# Shaping a nanobody against the aspartate carbamoyltransferase regulatory chain

A loop tyrosine, met by two aromatic rings and an arginine from the binder, was the landmark of this site on the aspartate carbamoyltransferase regulatory chain of Methanothermobacter thermautotrophicus. The binder was a nanobody, and each mutant was built from and compared with the best design so far, called the baseline. All structures and binding effects described here were inferred by computation, not observed.

Target sequence: MDMKKPFELRVKPIKNGTVIDHITANRSLNVLNILGLPDGRSKVTVAMNMDSSQLGSKDIVKIENRELKPSEVDQIALIAPRATINIVRDYKIVEKAKVRLMDEVRGILRCPNPNCITNSDEGVENRFYVISEEPVLLRCYYCERLIEADEIESQF

Starting nanobody: QLQLVESGGGLVQAGGSLRLSCTASGSGYPLGWFRQGPGKEREFVAVIDPSGRETYYVDSVKGRFTISRDNAKNTLYLQMNSLKSEDTAVYYCAARNEGSLLYEYWGKGTRVTVSS

Co-folded model of the target and the binder:
Amino acid sequence: MDMKKPFELRVKPIKNGTVIDHITANRSLNVLNILGLPDGRSKVTVAMNMDSSQLGSKDIVKIENRELKPSEVDQIALIAPRATINIVRDYKIVEKAKVRLMDEVRGILRCPNPNCITNSDEGVENRFYVISEEPVLLRCYYCERLIEADEIESQF
Amino acid sequence: QLQLVESGGGLVQAGGSLRLSCTASGSGYPLGWFRQGPGKEREFVAVIDPSGRETYYVDSVKGRFTISRDNAKNTLYLQMNSLKSEDTAVYYCAARNEGSLLYEYWGKGTRVTVSS
Repeated sequence: MDMKKPFELRVKPIKNGTVIDHITANRSLNVLNILGLPDGRSKVTVAMNMDSSQLGSKDIVKIENRELKPSEVDQIALIAPRATINIVRDYKIVEKAKVRLMDEVRGILRCPNPNCITNSDEGVENRFYVISEEPVLLRCYYCERLIEADEIESQF
Repeated sequence: QLQLVESGGGLVQAGGSLRLSCTASGSGYPLGWFRQGPGKEREFVAVIDPSGRETYYVDSVKGRFTISRDNAKNTLYLQMNSLKSEDTAVYYCAARNEGSLLYEYWGKGTRVTVSS
């Protein structure tokens, strides 16, 4: 059954805020966790398992009256590498950008090697080389441990 | 890129009726009407799904405006009855990407003036 045609039309258009589109299906809750949502005051709409010509299926998160921090966008790129950030003002898209990972990421996830210096009391910030974006594959700068998508997803 | 062209705007007396049209260069989109009155922010008016069976209206126009579409002609309509001076605005046709819930495509608008 096409689950939510009346629901989709009744979802009011966003006047101002952010719509995160092309989220990997079933990863919207991880995206909310990255964003610290729900926070008891922000208006948030989540649509899960929507049809997508690009992905087959996808999730969407709509957040009224909020723009994202660069660190949040980087974390989203680890979970939803094909996601599109839409900034909306006065019902119109004023900026549309696909997430992307730089060649390195810092401070946004833990190394899964318990013996890595970044997991000790030495205060060393985590740092990873981005080896691949799809599928996501990282290599720790310090211990050279490879980190795969499932290990990344479990942290968010 | 989807193109949308509105027509049918004009001057009409309060209490009168007017029908707006919007021709789309493609099919399969939820289509909607927005309006922006003089010195005011843009506001949502109505939306209709791709099949033409489901509609949703802002409260201020319910019972007075009817959104419809003719999919054979790729044309969206807005029948406006019992017009009031506060309905004076530029009316915009917009297409929603059903997958994103965003109105990505917009027409240039057609002006409606309701005189007393």

Residues are numbered sequentially along each chain, without an antibody numbering scheme. In the starting model, that tyrosine, target Y91, lay against binder F34, R42 and W106. Binder V47, D49 and Y56 gathered around L9 in the target's N-terminal loop. The nanobody's third hypervariable loop, CDR3, reached from there to the target's strands, where binder L102 rested on target V19, N86 and I93.

## The binder face around target L9

The D49->E mutant was predicted to be damaging. Binder D49 had leaned on target L9, whereas the longer glutamate met target F7, and the nanobody shifted. Binder E54 and Y56 also reached F7, but V47 left target L9 and R96 lost its hydrogen bond to the backbone of target E8. Even a mutation that keeps the charge can rearrange an interface.

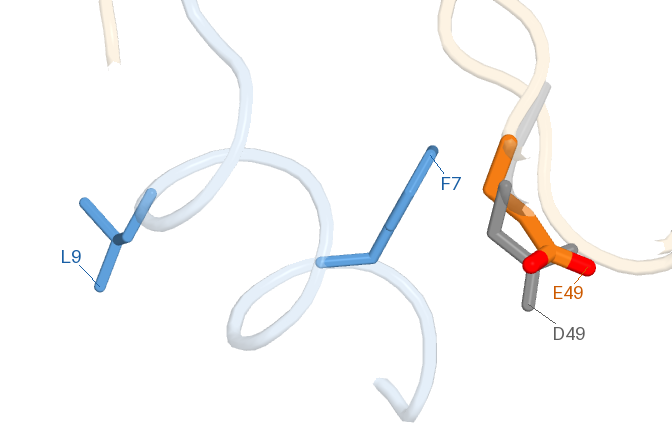
Binder D49->E beside target F7 and L9, with the old side chain in gray, the new one in orange and target residues in blue. Dashes in these pictures mark polar contacts in a single prediction; only those that persist from model to model count as bonds in the text.

V47->Y was predicted to be tolerated, leaving the baseline unchanged. The tyrosine lay against target V11 where the valine had touched L9. The nanobody again moved, bringing binder E54 and Y56 onto target F7 and breaking the hydrogen bond from binder R96. The gains and losses may have roughly cancelled.

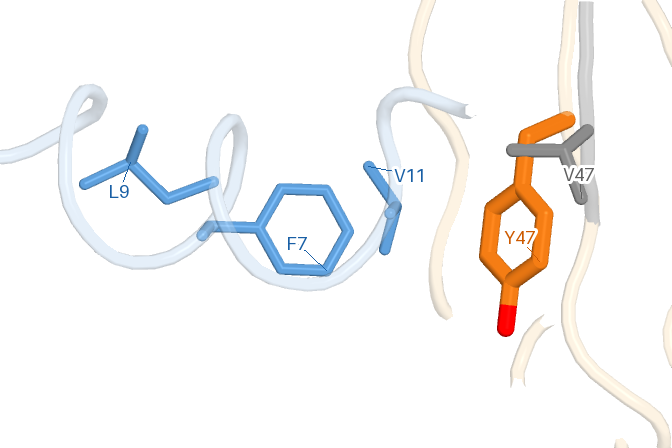
Binder V47->Y with target F7, L9 and V11.

## CDR3 along the target's strands

The double mutant E98->I/G99->D was predicted to be neutral and was not kept. Binder position 98 only grazed target E8 with either side chain. Position 99 bonded to target K58 through its own backbone, which aspartate could do as well as glycine. Extra contacts, including binder L101 against target K62, brought no evident benefit.

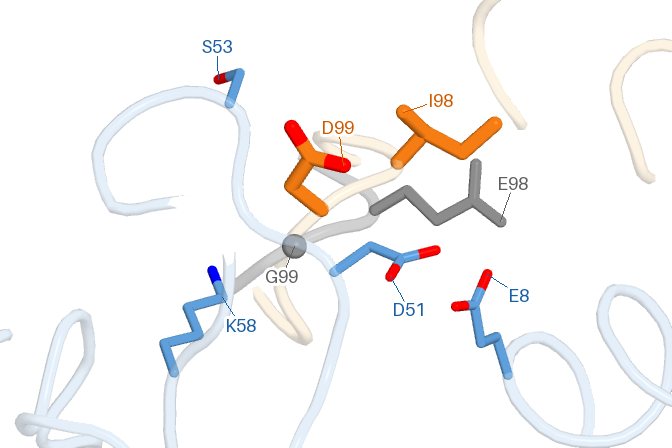
Binder E98->I/G99->D with target E8, D51, S53 and K58.

For E104->F, the predicted effect was damaging. Binder E104 had both rested on target I93 and formed a salt bridge with target K96, and phenylalanine preserved only the packing. The missing charge pair was the likely cost, and new contacts near the target's N-terminus did not make up for it.

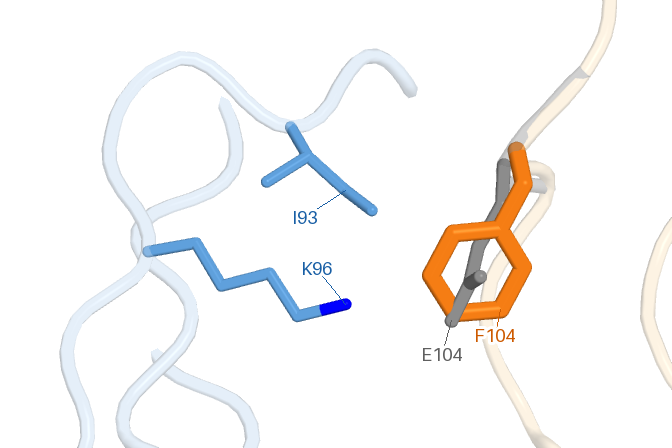
Binder E104->F beside target I93 and K96.

S100->K was predicted to be severely damaging. The small binder serine had sat at the fringe of target V19, D21, K58 and I60. The mutant could not be placed reliably on the target, so it offered no contacts to interpret. Crowding or repulsion from target K58 was plausible but unproven.

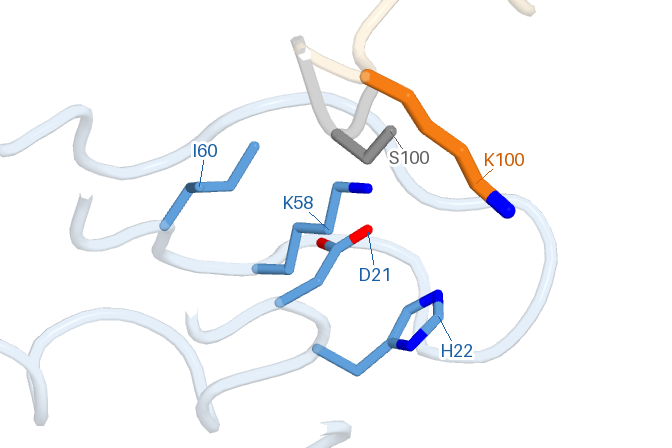
Binder S100->K with target D21, H22, K58 and I60.

## Around target P13 and the N-terminal loop

Together, Y56->I/Y103->I were predicted to be damaging. Binder position 56 moved from target L9 to F7 and E8, while position 103 kept target P13 and added Y91. As the nanobody shifted, its F44 left target P13 and its R96 lost the bond to target E8. This mutant alone could not show which mutation was responsible.

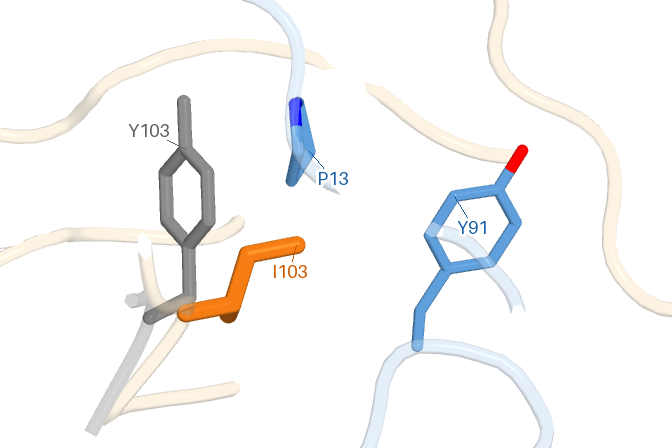
The binder's Y103->I mutation with target P13 and Y91.

On its own, Y103->I was predicted to be tolerated, without displacing the baseline. Isoleucine retained the tyrosine's contact with target P13 and also reached V11, although the nanobody moved and the salt bridge from binder E41 to target K15 disappeared. The preceding damage therefore probably came from Y56->I, alone or in combination.

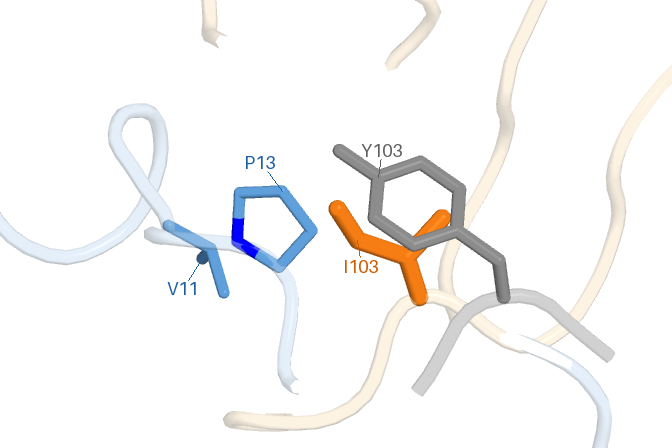
Binder Y103->I with target V11 and P13.

The D49->M/E54->V mutant was predicted to be strongly damaging. Binder D49 had touched target L9, and E54 had only brushed P6 and L9. With both acids replaced by hydrophobic residues, no dependable model of the complex emerged, and neither mutation could be singled out.

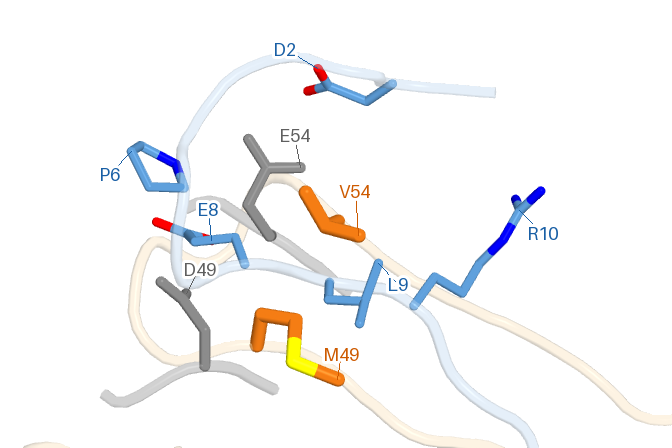
Binder D49->M/E54->V with target D2, P6, E8, L9 and R10.

## CDR3 between the N-terminal loop and target K58

E98->D/S100->I was predicted to be tolerated, and the starting design remained the baseline. Both binder positions went from glancing to closer contact, D98 with target F7 and I100 with target D21. Meanwhile, binder R96 switched its hydrogen bond from the backbone of target E8 to that of F7. Setting a hydrophobic side chain against an aspartate may have offered little reward.

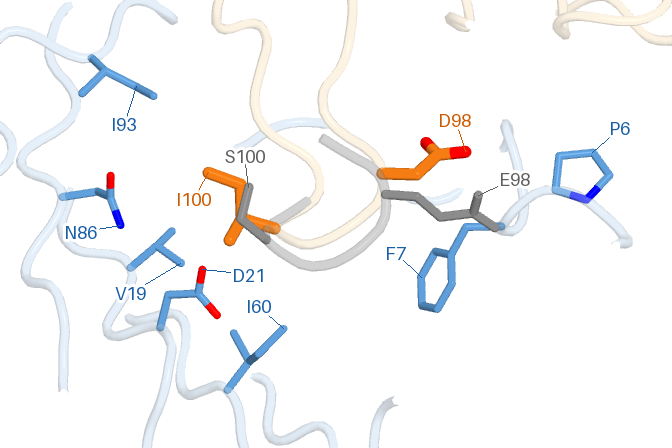
Binder E98->D/S100->I with target residues including F7, V19, D21 and I60.

R96->L/G99->D was predicted to be advantageous and became the baseline. Binder L96 gave up the arginine's contacts with target E8 for hydrophobic packing on V11. Binder D99 kept the backbone hydrogen bond to target K58 and added a salt bridge to it, despite approaching the similarly charged target D21. The nanobody resettled, with its V47 on target F7 and V11 and its D49 on F7.

G99->D had been neutral alongside E98->I, which hinted that the leucine or the pairing mattered. Neither mutation was tested alone, however, so the gain belonged to the pair.

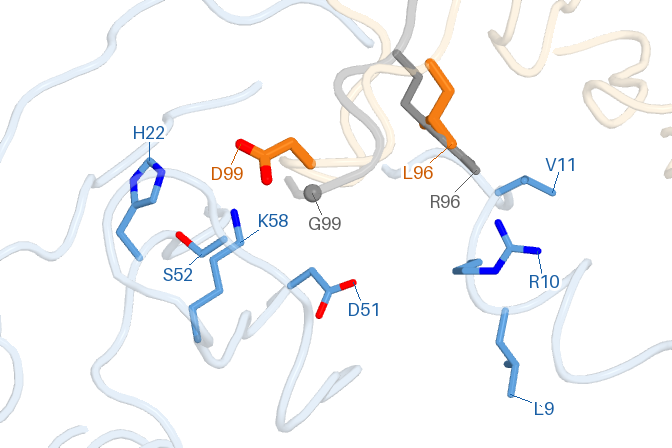
Binder R96->L/G99->D with target residues including L9, R10, V11 and K58.

On this baseline, V47->M was predicted to be damaging. The binder valine had touched both target F7 and V11, but methionine held only F7. The salt bridge from binder D99 to target K58 also vanished, as did the contact of binder Y56 with target K12. The flexible chain may have fitted less well than valine or the earlier tyrosine, both of which could reach V11.

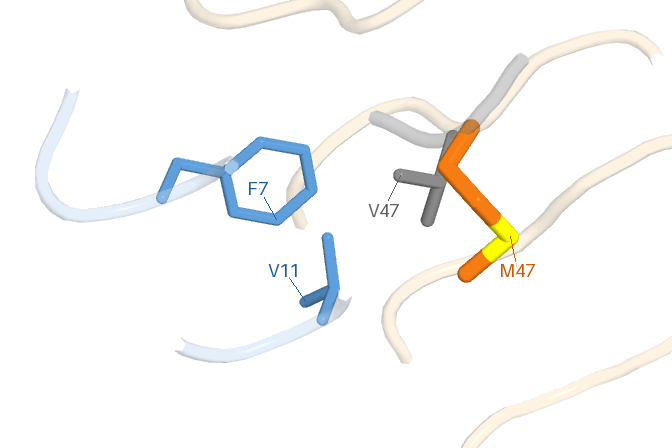
Binder V47->M beside target F7 and V11.

Lengthening the acid with D99->E was predicted to be neutral, so aspartate stayed. Glutamate preserved the hydrogen bond and salt bridge to target K58 and added hydrogen bonding to target S53. A salt bridge between binder E98 and target R10 was lost, perhaps offsetting that gain.

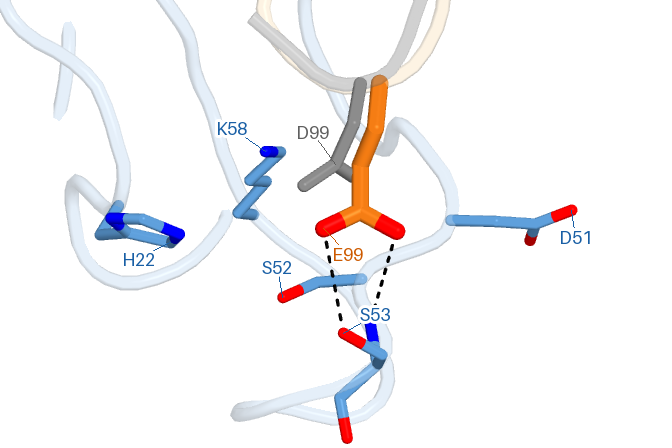
Binder D99->E with target H22, D51, S52, S53 and K58.

## The flanks at target I93 and F7

E54->F/L102->Y was predicted to be highly damaging. Binder F54 kept the glutamate's contact with target F7 and extended to M3 and K4. Binder Y102 stayed on target I93 and hydrogen bonded to K96, but gave up the leucine's contacts with target V19 and N86. Binder E104 also lost its packing and its salt bridge to K96. Disruption of this strand patch was a plausible cause, echoing E104->F, though the two mutations were never separated.

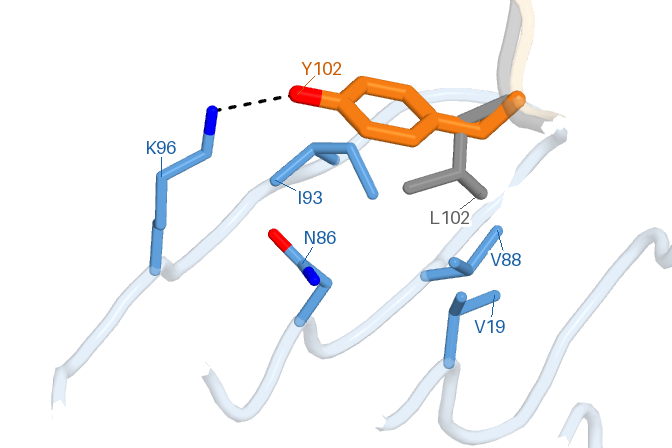
The binder's L102->Y mutation with target V19, N86, V88, I93 and K96.

Removing a hydroxyl through Y56->F was predicted to be tolerated and was not carried forward. The ring stayed against target E8 while losing K12, and binder Y103 picked up target V11. The hydroxyl thus seemed dispensable, whereas the earlier isoleucine-containing mutant left open a role for the ring.

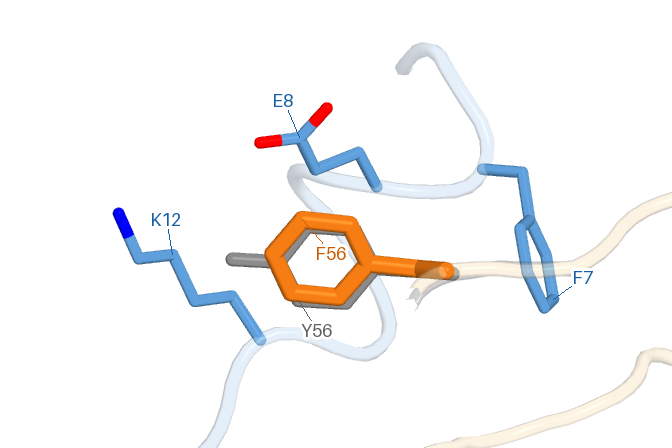
Binder Y56->F with target F7, E8 and K12.

## Target V11 and the neighboring strands

L96->Y was predicted to be advantageous and joined the baseline. Tyrosine kept the leucine's contact with target V11, lay against R10 and hydrogen bonded to the R10 backbone. Binder P30 also reached V11. The tyrosine appeared to combine leucine's packing with the kind of backbone bond that arginine had made. The salt bridge from binder D99 to target K58 disappeared, along with the close approach to target D21, suggesting that this bridge was not essential.

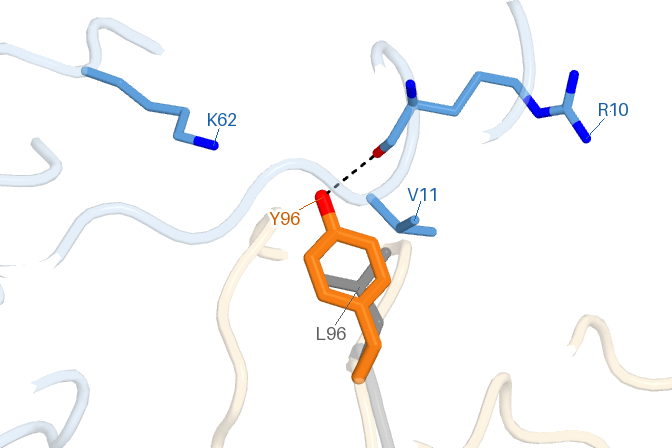
Binder L96->Y with target R10, V11 and K62.

For L101->W, the predicted effect was advantageous, and the mutation was kept. Binder L101 had rested only on target I60. Tryptophan retained that contact and spread across target V11, T45, A47 and K62. Its broad ring probably covered a largely nonpolar surface that leucine was too small to span, linking the N-terminal loop to the strands.

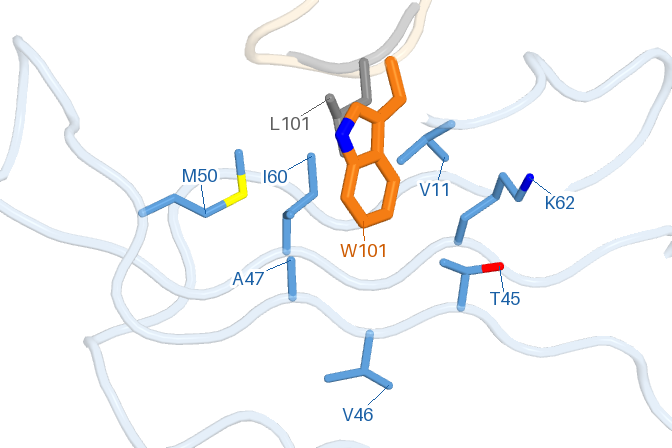
Binder L101->W with target V11, T45, V46, A47, M50, I60 and K62.

## The interface as a whole

The best design carried R96->Y/G99->D/L101->W. It was predicted to be far better than the starting nanobody, and its interface was modelled with confidence.

Final nanobody: QLQLVESGGGLVQAGGSLRLSCTASGSGYPLGWFRQGPGKEREFVAVIDPSGRETYYVDSVKGRFTISRDNAKNTLYLQMNSLKSEDTAVYYCAAYNEDSWLYEYWGKGTRVTVSS

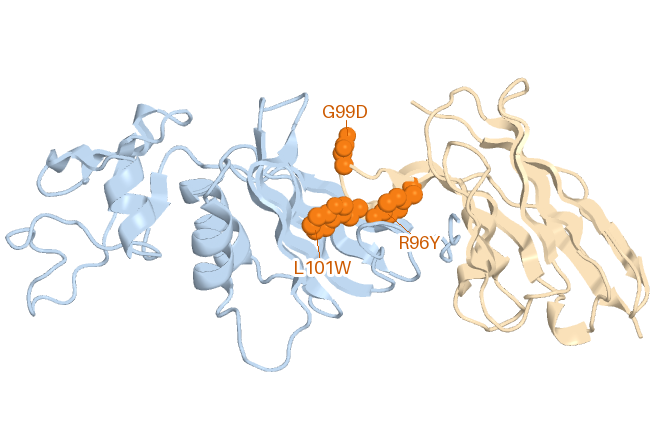
The final complex, with the target in pale blue, the binder in pale orange and side chains that differ from the start as orange spheres.

Against this target, the predictions favored large aromatics at two CDR3 positions. At binder 101, tryptophan covered the surface around target I60. At binder 96, tyrosine combined packing with a bond to the target's backbone. Its exact partners varied, and in the final model it lay on target L9 and P13 and bonded to V11.

The models also favored keeping binder L102 against target V19, N86 and I93, and an acid at binder 104 opposite target K96. Binder 99 held target K58 through its backbone and accepted either acid. Around target Y91, binder F34, F44 and W106 supplied aromatic packing, with binder E41 paired to target K15 nearby, although none of these was mutated. Binder V47, D49, E54 and Y56 ended up around target F7. Position 56 accepted either tyrosine or phenylalanine, and position 103, on target P13, either tyrosine or isoleucine.

The predictions disfavored lysine at binder 100, phenylalanine at 104, methionine at 47 and glutamate at 49. They also disfavored, strongly, the pairs that combined a hydrophobic residue at 54 with methionine at 49 or tyrosine at 102. Extra contacts with the target's extreme N-terminus did not rescue the mutants that made them. The favored binder covered target V11 and the adjoining strands while keeping its hold on target I93 and K96.